# Redesigning a Minibinder Against a GatB/YqeY Domain-Containing Protein

The target is a GatB/YqeY domain-containing protein from a Deltaproteobacteria bacterium.

Target sequence: MALKSRLEDELKKALKARETSRLNAIREIIGALNYAELNKSGDQAGPLSKQEETQVLSKLKKRHQESIEAFEKGNRPELAAKEKAELLVIEEFLPAGMSAEEITQMVREAIAGLGVKGMKEMGRVMAALKDKYVGRADGKVVSEEVKRQLSELAGS

Starting binder sequence: DEEIEFALKLIDEFKNGNFDIILDKFKYLIRNGDDRALYFLQRIFQATDEKKFFKFLRKLYKAVDDKKTKKRVKFFMQERESYFEYYYEENQ

The predicted pose of the binder on its target:
Amino acid sequence: MALKSRLEDELKKALKARETSRLNAIREIIGALNYAELNKSGDQAGPLSKQEETQVLSKLKKRHQESIEAFEKGNRPELAAKEKAELLVIEEFLPAGMSAEEITQMVREAIAGLGVKGMKEMGRVMAALKDKYVGRADGKVVSEEVKRQLSELAGS
Amino acid sequence: DEEIEFALKLIDEFKNGNFDIILDKFKYLIRNGDDRALYFLQRIFQATDEKKFFKFLRKLYKAVDDKKTKKRVKFFMQERESYFEYYYEENQ
Repeated sequence: MALKSRLEDELKKALKARETSRLNAIREIIGALNYAELNKSGDQAGPLSKQEETQVLSKLKKRHQESIEAFEKGNRPELAAKEKAELLVIEEFLPAGMSAEEITQMVREAIAGLGVKGMKEMGRVMAALKDKYVGRADGKVVSEEVKRQLSELAGS
Repeated sequence: DEEIEFALKLIDEFKNGNFDIILDKFKYLIRNGDDRALYFLQRIFQATDEKKFFKFLRKLYKAVDDKKTKKRVKFFMQERESYFEYYYEENQ
């Protein structure tokens, strides 16, 4: 099921159930997706790819996490609780996380596809992977696996 | 952190009706297609009433001069109008 279609269904359910936090979070997601689509500037206008949708959701998650930290630091627990409730809803729509095996395979394919041989080219590997793991894996975990595989190639 | 503190300051200025202070920041963000504009507006919308929010958006629409930026401000107006229509219909 397409993400926007699923969000529209969930929006109607939240409205009927009068779940204000869920309603607000879903409207925020839909608004962010539509705004990102609107901002695909010039000749690039068109529907979001699945990777672009995941990037939008990942940014929303990060922003809510930062807001939670700031409100707790500023002794505003009622505002932090609101952000936490909305974050849980956002997380429902993010794709399932990648397993360690999936990360290993993704990195292996990128290194092979680029033909890179060593650590000097780690930036090229990370750039090629960015859109594939965002929202599905921790960038630190991905970068550590890239380092591991590039080091193994150099040792071989 | 500085971004969140700035957002809280914008909310306070908005509640006090000090729209001129925040207009230039939003013009800059929206002109550049920065998604922070949407994030900040959503937080302001949740903290204030519909009339003040649309008054600000109309001021912003008049203050921007290029077609692309006006389209983005119009998008924000339409998004918020749709939200209030759903809420209003459910409470009728």

Every structure and every outcome below is computed, not measured: designs are compared by modelling each complex and scoring its predicted interface.

## Trial 1: Tyr86Phe and Glu90Gln

The first trial makes two mutations in the binder's helix 5, Tyr86Phe and Glu90Gln. The pair comes out level with the starting design in the prediction, so the start remains the current lead. Before the change, both binder residues pack on the target's Leu15; afterwards, neither keeps a steady contact. The binder's Arg80 also comes near the target's Arg27, a pairing of like charges. Since losing both contacts costs nothing visible, they probably contribute little.

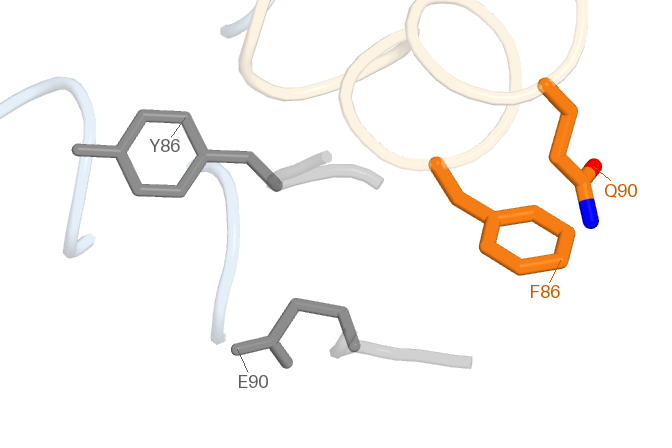
Tyr86Phe and Glu90Gln, with the old side chains in gray and the new ones in orange; no target residue, which would be blue, is close enough to be drawn. Throughout, dashed lines are the polar contacts of just the one model drawn; a bond that most other predictions lack is treated as absent in the text.

## Trial 2: Asp35Met

This trial changes one residue on helix 3, Asp35Met. It comes out ahead of the current lead in the prediction, and Met35 is carried forward. Asp35 forms salt bridges with the target's Lys59 and Arg63. Met35 gives those up and packs instead on the target's Ala32, Tyr35 and Ala36. Elsewhere, the binder's Tyr39 and Arg43 lose some polar contacts, while Tyr39 gains packing on the target's Leu60. A likely reason for the gain is that a long nonpolar side chain suits these largely nonpolar neighbours better than a charged one does.

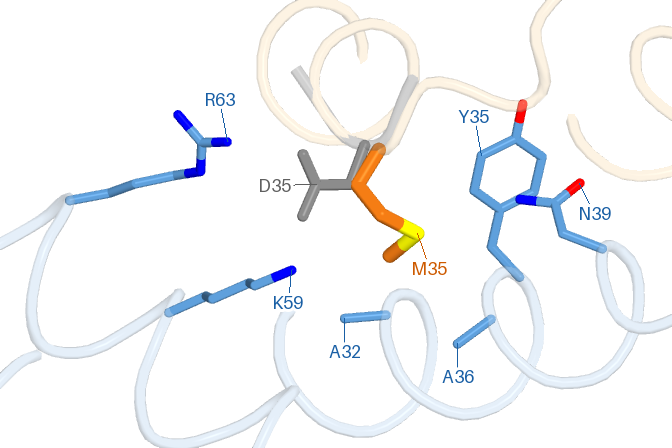
Asp35Met, with the target's Ala32, Tyr35, Ala36, Asn39, Lys59 and Arg63.

## Trial 3: Tyr83Trp

The mutation here is Tyr83Trp, on helix 5. In the prediction it finishes about even with the current lead, which stays unchanged. Tyr83 packs on the target's Arg27, and Trp83 does the same. A few contacts disappear elsewhere: Leu8 with the target's Phe71, Tyr39 with its Leu60, and a hydrogen bond from Gln46 to its Lys82. Both side chains are large and aromatic, which may be why the exchange changes so little.

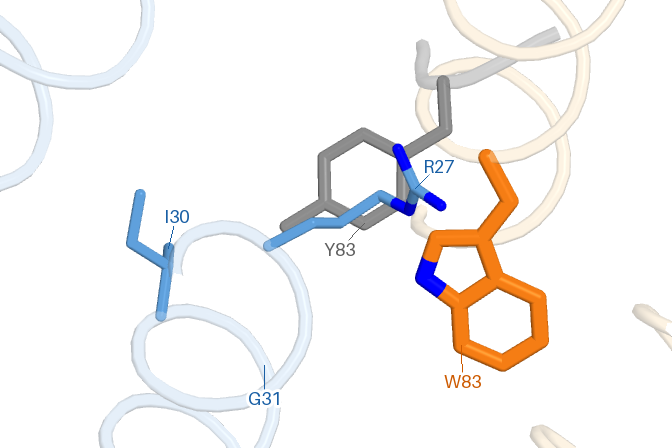
Tyr83Trp, with the target's Arg27, Ile30 and Gly31.

## Trial 4: Phe76Met

Phe76Met replaces another aromatic residue on helix 5. It falls far behind the current lead in the prediction and is not kept. Phe76 packs on the target's Tyr35. With Met76, the model no longer places the binder on the target with confidence, so no new contacts can be read. Methionine is nonpolar and fairly large, so the loss may come from the missing aromatic ring.

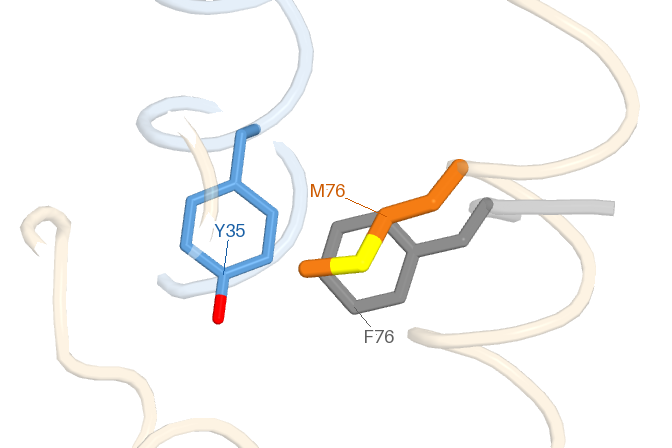
Phe76Met, with the target's Tyr35.

## Trial 5: Leu38Val and Glu90Ala

Two mutations are made together: Leu38Val on helix 3 and Glu90Ala near the end of helix 5. The pair comes out ahead in the prediction, and both are carried forward. Leu38 packs on the target's Gly31, Ala32 and Tyr35; the smaller Val38 keeps Ala32 and Tyr35. Glu90 packs on Leu15, a contact that Ala90 does not steadily hold. Meanwhile Tyr39 gains packing on the target's His64 and hydrogen bonds to its Ser67 and Glu83, while Ile4 loses its contacts with Ser67 and Phe71. The new contacts at Tyr39 may explain the gain, but the trial cannot say which mutation matters.

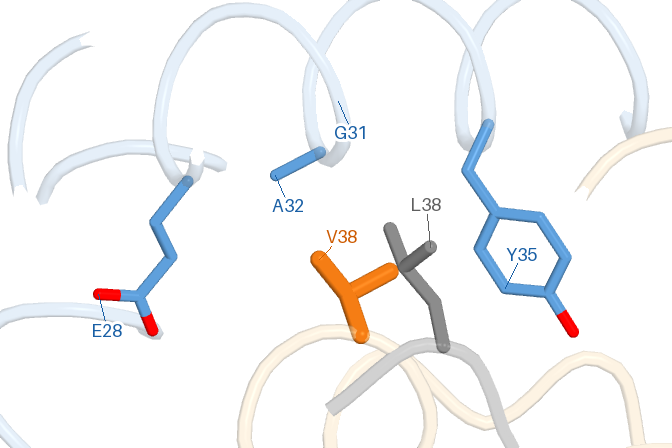
Leu38Val, with the target's Glu28, Gly31, Ala32 and Tyr35.

## Trial 6: Glu3Gln and Tyr39Phe

This trial joins Glu3Gln on helix 1 with Tyr39Phe on helix 3. The double mutant lands behind the current lead in the prediction, and neither change is kept. Glu3 forms a salt bridge with the target's Arg63, whereas Gln3 makes only slight contact there and with Glu66. Tyr39 packs on Arg63, His64 and Glu83 and hydrogen-bonds to Ser67 and Glu83; Phe39 still packs on Arg63 and His64 but has no hydrogen bonds. Arg43 gains a salt bridge with Glu28 and a hydrogen bond to His64, evidently not enough to compensate. One mutation removes a charge and the other a hydroxyl group, and either loss could be responsible.

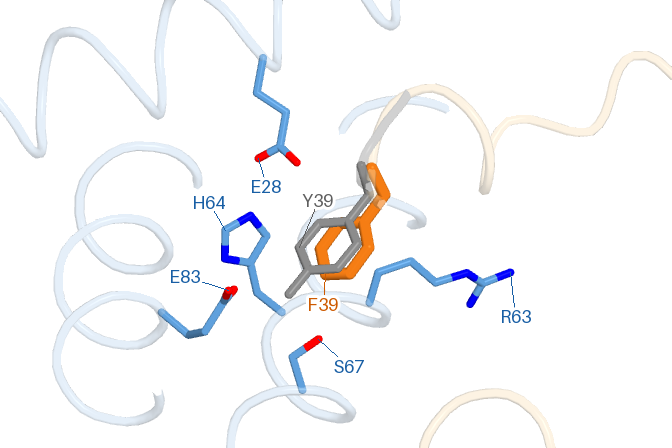
Tyr39Phe, with the target's Glu28, Arg63, His64, Ser67 and Glu83.

## Trial 7: Tyr86Phe

Tyr86Phe returns, this time alone and in the improved background. Once more the prediction shows no real difference from the current lead, which stays in place. Tyr86 has only a light contact with the target's Leu15, while Phe86 packs on Leu11, Lys12 and Leu15. The added packing brings no visible gain, and the contacts do not explain why.

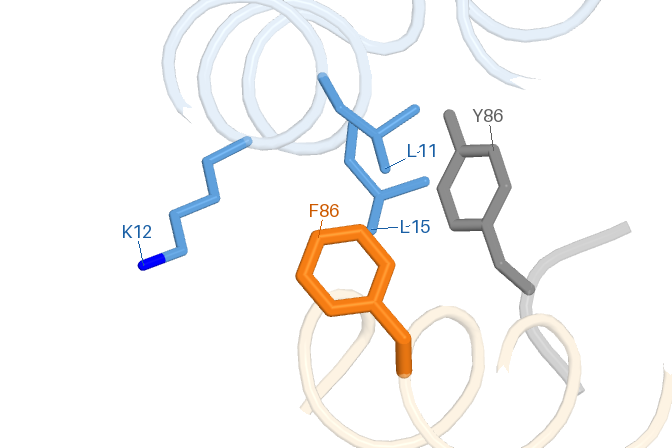
Tyr86Phe, with the target's Leu11, Lys12 and Leu15.

## Trial 8: Tyr86Glu

The same helix 5 position now receives an acid, Tyr86Glu. This version moves ahead of the current lead in the prediction, and Glu86 is carried forward. In place of Tyr86's light touch on Leu15, Glu86 forms a salt bridge with the target's Arg27. Met35 also gains packing on the target's Val56, and the backbone of Tyr83 gains a hydrogen bond to Arg27. The simplest reading is that a negative charge suits this position because a positively charged target residue is within reach.

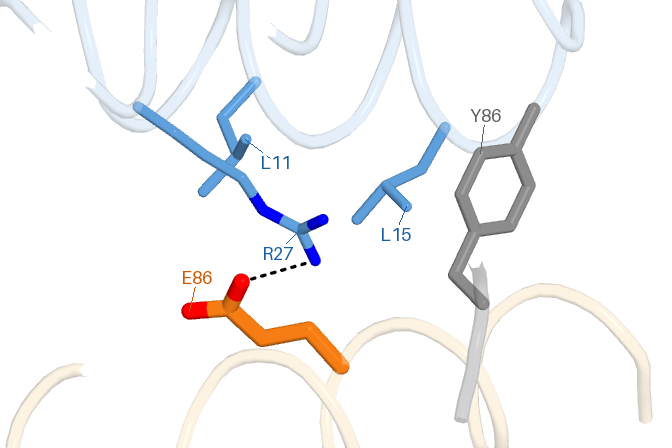
Tyr86Glu, with the target's Leu11, Leu15 and Arg27.

## Trial 9: Phe45Thr

Phe45Thr swaps a large aromatic residue on helix 3 for a small polar one. The two designs are practically tied in the prediction, and the current lead keeps Phe45. That side chain only grazes the target's Arg27, and Thr45 makes no steady contact. With so little contact to lose, the small effect is unsurprising.

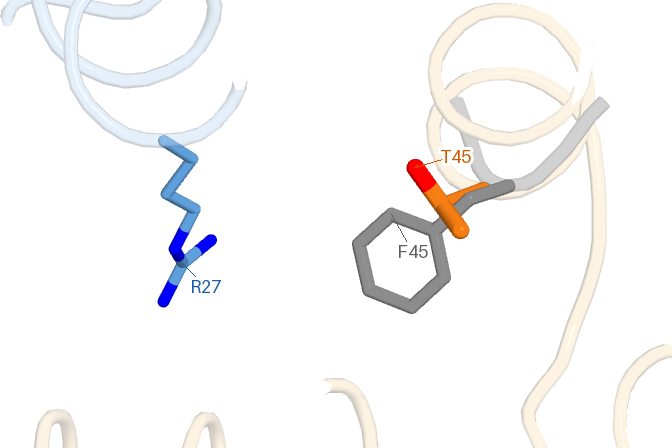
Phe45Thr, with the target's Arg27.

## Trial 10: Gly33Ala and Glu86Leu

Here Gly33Ala, in a loop, is combined with Glu86Leu on helix 5. Together they come out behind in the prediction, so Gly33 and Glu86 both stay. The backbone of Gly33 hydrogen-bonds to the target's Asn39; Ala33 packs on Asn39 without that bond. Glu86 has its salt bridge with Arg27, while Leu86 packs on Leu11 instead. Tyr83 gains packing on Leu23 but loses its backbone hydrogen bond to Arg27, and Met35 loses Val56. The lost charge pairing at position 86 is a plausible cause, though the change at position 33 may share the blame.

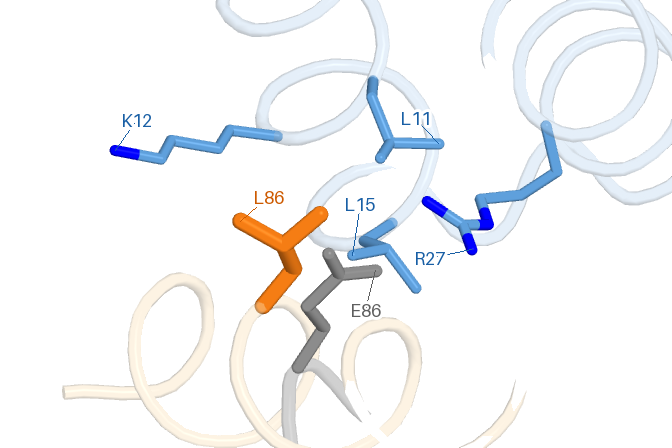
Glu86Leu, with the target's Leu11, Lys12, Leu15 and Arg27.

## Trial 11: Phe76Val

Phe76Val tests a smaller nonpolar side chain at a helix 5 position seen before. The prediction puts it far behind the current lead, and Phe76 stays. Its packing on the target's Tyr35 cannot be compared with anything new, because the model again finds no trustworthy placement for the binder. Neither valine nor methionine has an aromatic ring, and neither is tolerated here in the prediction, which strengthens the inference that the ring matters.

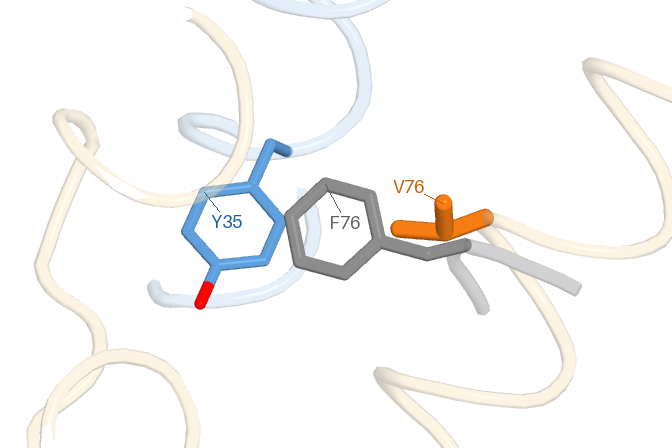
Phe76Val, with the target's Tyr35.

## Trial 12: Gln42Met and Tyr87Asp

Gln42Met on helix 3 is paired with Tyr87Asp on helix 5. The pair comes out ahead of the current lead in the prediction, and both mutations are carried forward. The side chain of Gln42 hydrogen-bonds to the backbone of the target's Asn24; Met42 instead packs on Asn24 and Arg27. Tyr87 lightly touches Leu15 and Arg27, while Asp87 forms a salt bridge with Arg27. Opposite charges offer a natural explanation at position 87, but the contribution of each mutation remains unknown.

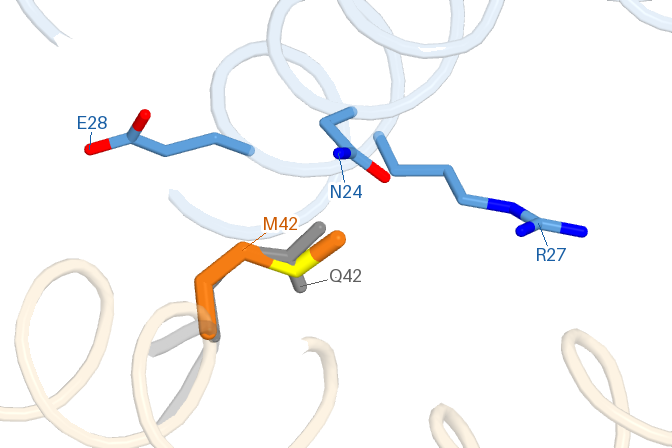
Gln42Met, with the target's Asn24, Arg27 and Glu28.

## Trial 13: Ile4Leu

Ile4Leu is a conservative exchange on helix 1. It ends up on a par with the current lead in the prediction, and Ile4 is retained. Both side chains pack on the target's Ala70. Isoleucine and leucine are equally large and similarly nonpolar, which fits the absence of a clear difference.

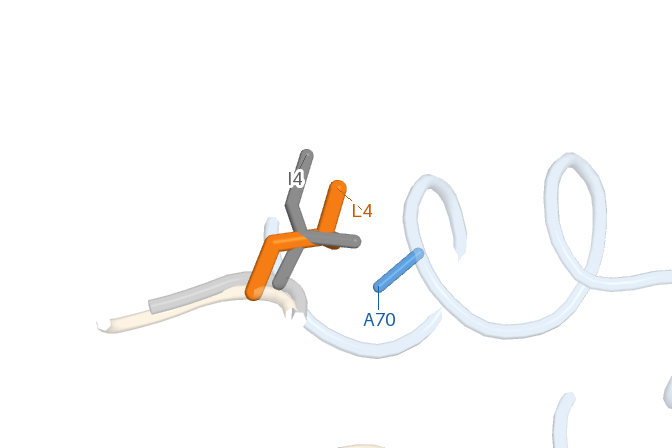
Ile4Leu, with the target's Ala70.

## Trial 14: Leu29Lys and Tyr39Leu

This trial combines Leu29Lys on helix 2 with Tyr39Leu on helix 3. The double mutant drops far behind in the prediction, and neither change is kept. Leu29 touches the target's Tyr35 only lightly, and Lys29 has no steady contact. Tyr39 loses all its packing and hydrogen bonds when it becomes Leu39. The whole binder also shifts on the target: Glu3 loses its salt bridge with Arg63, Met35 loses Ala32 and Tyr35, and Lys15 comes near the like-charged Arg76. Arg43 gains contacts with Glu28 and His64, but these do not rescue the design. Leucine cannot replace tyrosine's hydrogen bonds, a likely part of the problem, although Leu29Lys may also contribute.

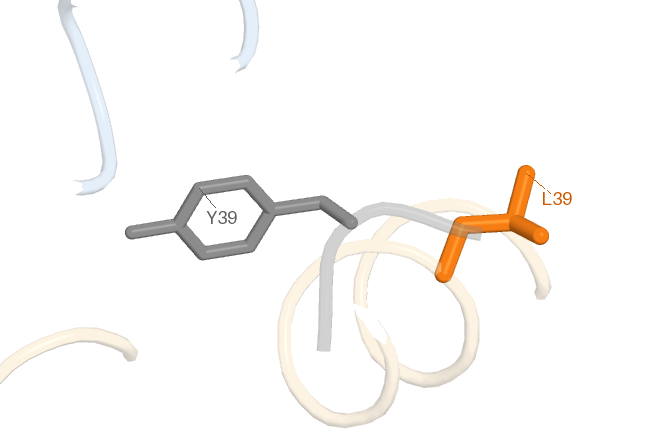
Tyr39Leu; no target residue is close enough to be drawn.

## Trial 15: Arg43Lys

Arg43Lys exchanges one positively charged residue on helix 3 for another. The prediction barely separates it from the current lead, which keeps Arg43. Both Arg43 and Lys43 form salt bridges with the target's Glu83 and Glu86. The shared positive charge probably accounts for the similar result.

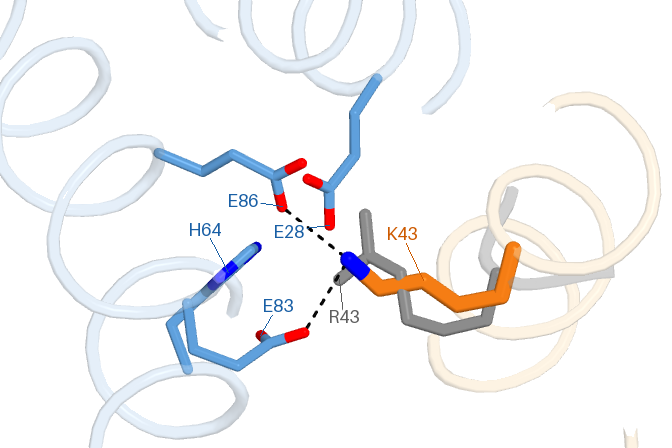
Arg43Lys, with the target's Glu28, His64, Glu83 and Glu86.

## Trial 16: Tyr39Gly and Phe75Leu

Tyr39Gly on helix 3 is joined by Phe75Leu on helix 5. The combination comes out far behind in the prediction, and both original residues stay. Tyr39 packs on the target's Arg63, His64 and Glu83 and hydrogen-bonds to Ser67 and Glu83, while Phe75 packs on Asn34, Tyr35 and Leu38. In the double mutant the binder has no reliable modelled position, so its contacts cannot be read. Glycine removes the whole side chain at position 39 and leucine removes a ring at position 75; the trial cannot divide the damage between them.

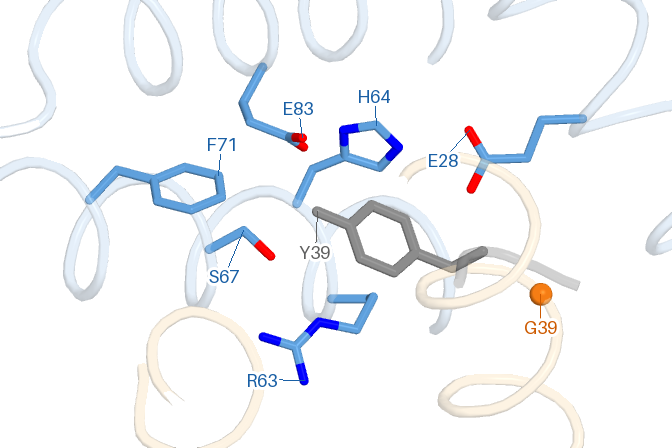
Tyr39Gly, with the target's Glu28, Arg63, His64, Ser67, Phe71 and Glu83.

## Trial 17: Glu5Val

Glu5Val replaces a charged residue on helix 1 with a nonpolar one. It neither gains nor loses noticeably against the current lead in the prediction, and Glu5 remains. Neither side chain makes a steady contact with the target, which fits the flat result.

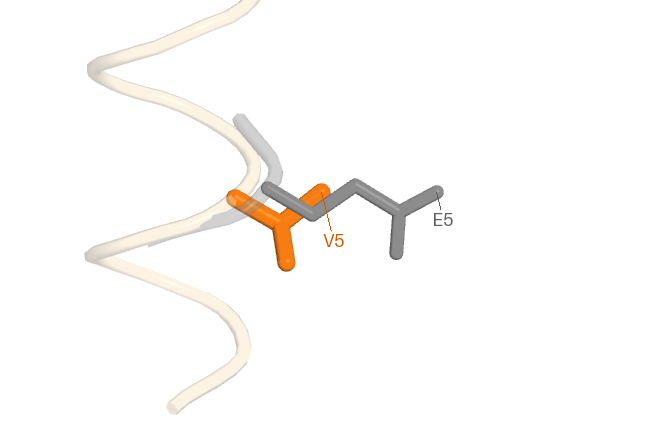
Glu5Val; no target residue is close enough to be drawn.

## The final design

The overall best is the lead established by Gln42Met and Tyr87Asp. It carries Asp35Met, Leu38Val, Gln42Met, Tyr86Glu, Tyr87Asp and Glu90Ala, and comes out far ahead of the starting design in the prediction.

Final binder sequence: DEEIEFALKLIDEFKNGNFDIILDKFKYLIRNGDMRAVYFLMRIFQATDEKKFFKFLRKLYKAVDDKKTKKRVKFFMQERESYFEEDYEANQ

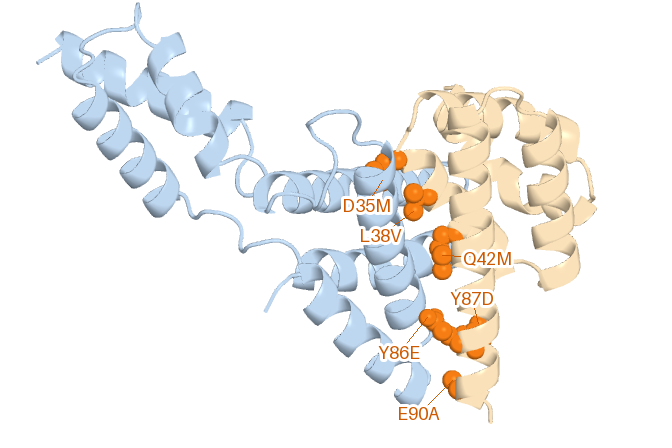
The whole final complex, with the target in pale blue, the binder in pale orange, and the side chains that differ from the start as orange spheres.

## What this target wants from a binder

The predictions favor a nonpolar and aromatic core around the target's Tyr35. Phe76 is its clearest requirement: both nonaromatic replacements fail badly on their own. Phe75 packs beside it and is best kept, though its only replacement was tested together with a change at Tyr39. At position 35, methionine is favored over aspartate. Valine works at position 38, but its benefit is not separated from that of Glu90Ala.

Around the target's Arg27, the predictions favor acids. Glu86 improves the design by itself, while phenylalanine there brings no gain and leucine appears only in a losing pair. Asp87 also pairs with Arg27, but it arrived with Met42, so the credit stays shared. Position 83 accepts either tyrosine or tryptophan.

Near the target's Arg63, Ser67 and Glu83, Tyr39 offers both packing and hydrogen bonds. Every design that replaces it falls behind, always with a second mutation present, so keeping it is the cautious choice. Position 43 needs a positive charge to face Glu83 and Glu86, and arginine and lysine serve about equally. Glu3, which pairs with Arg63, and Gly33, whose backbone bonds to Asn39, are also sensible to keep, though neither was tested alone. Position 4 accepts isoleucine or leucine.

What to avoid, then, is stripping aromatic rings from the core, giving up Tyr39's polar contacts, or trading the acid at position 86 for a nonpolar residue. Positions 5 and 45, with little or no contact, offer little to gain from the changes tried.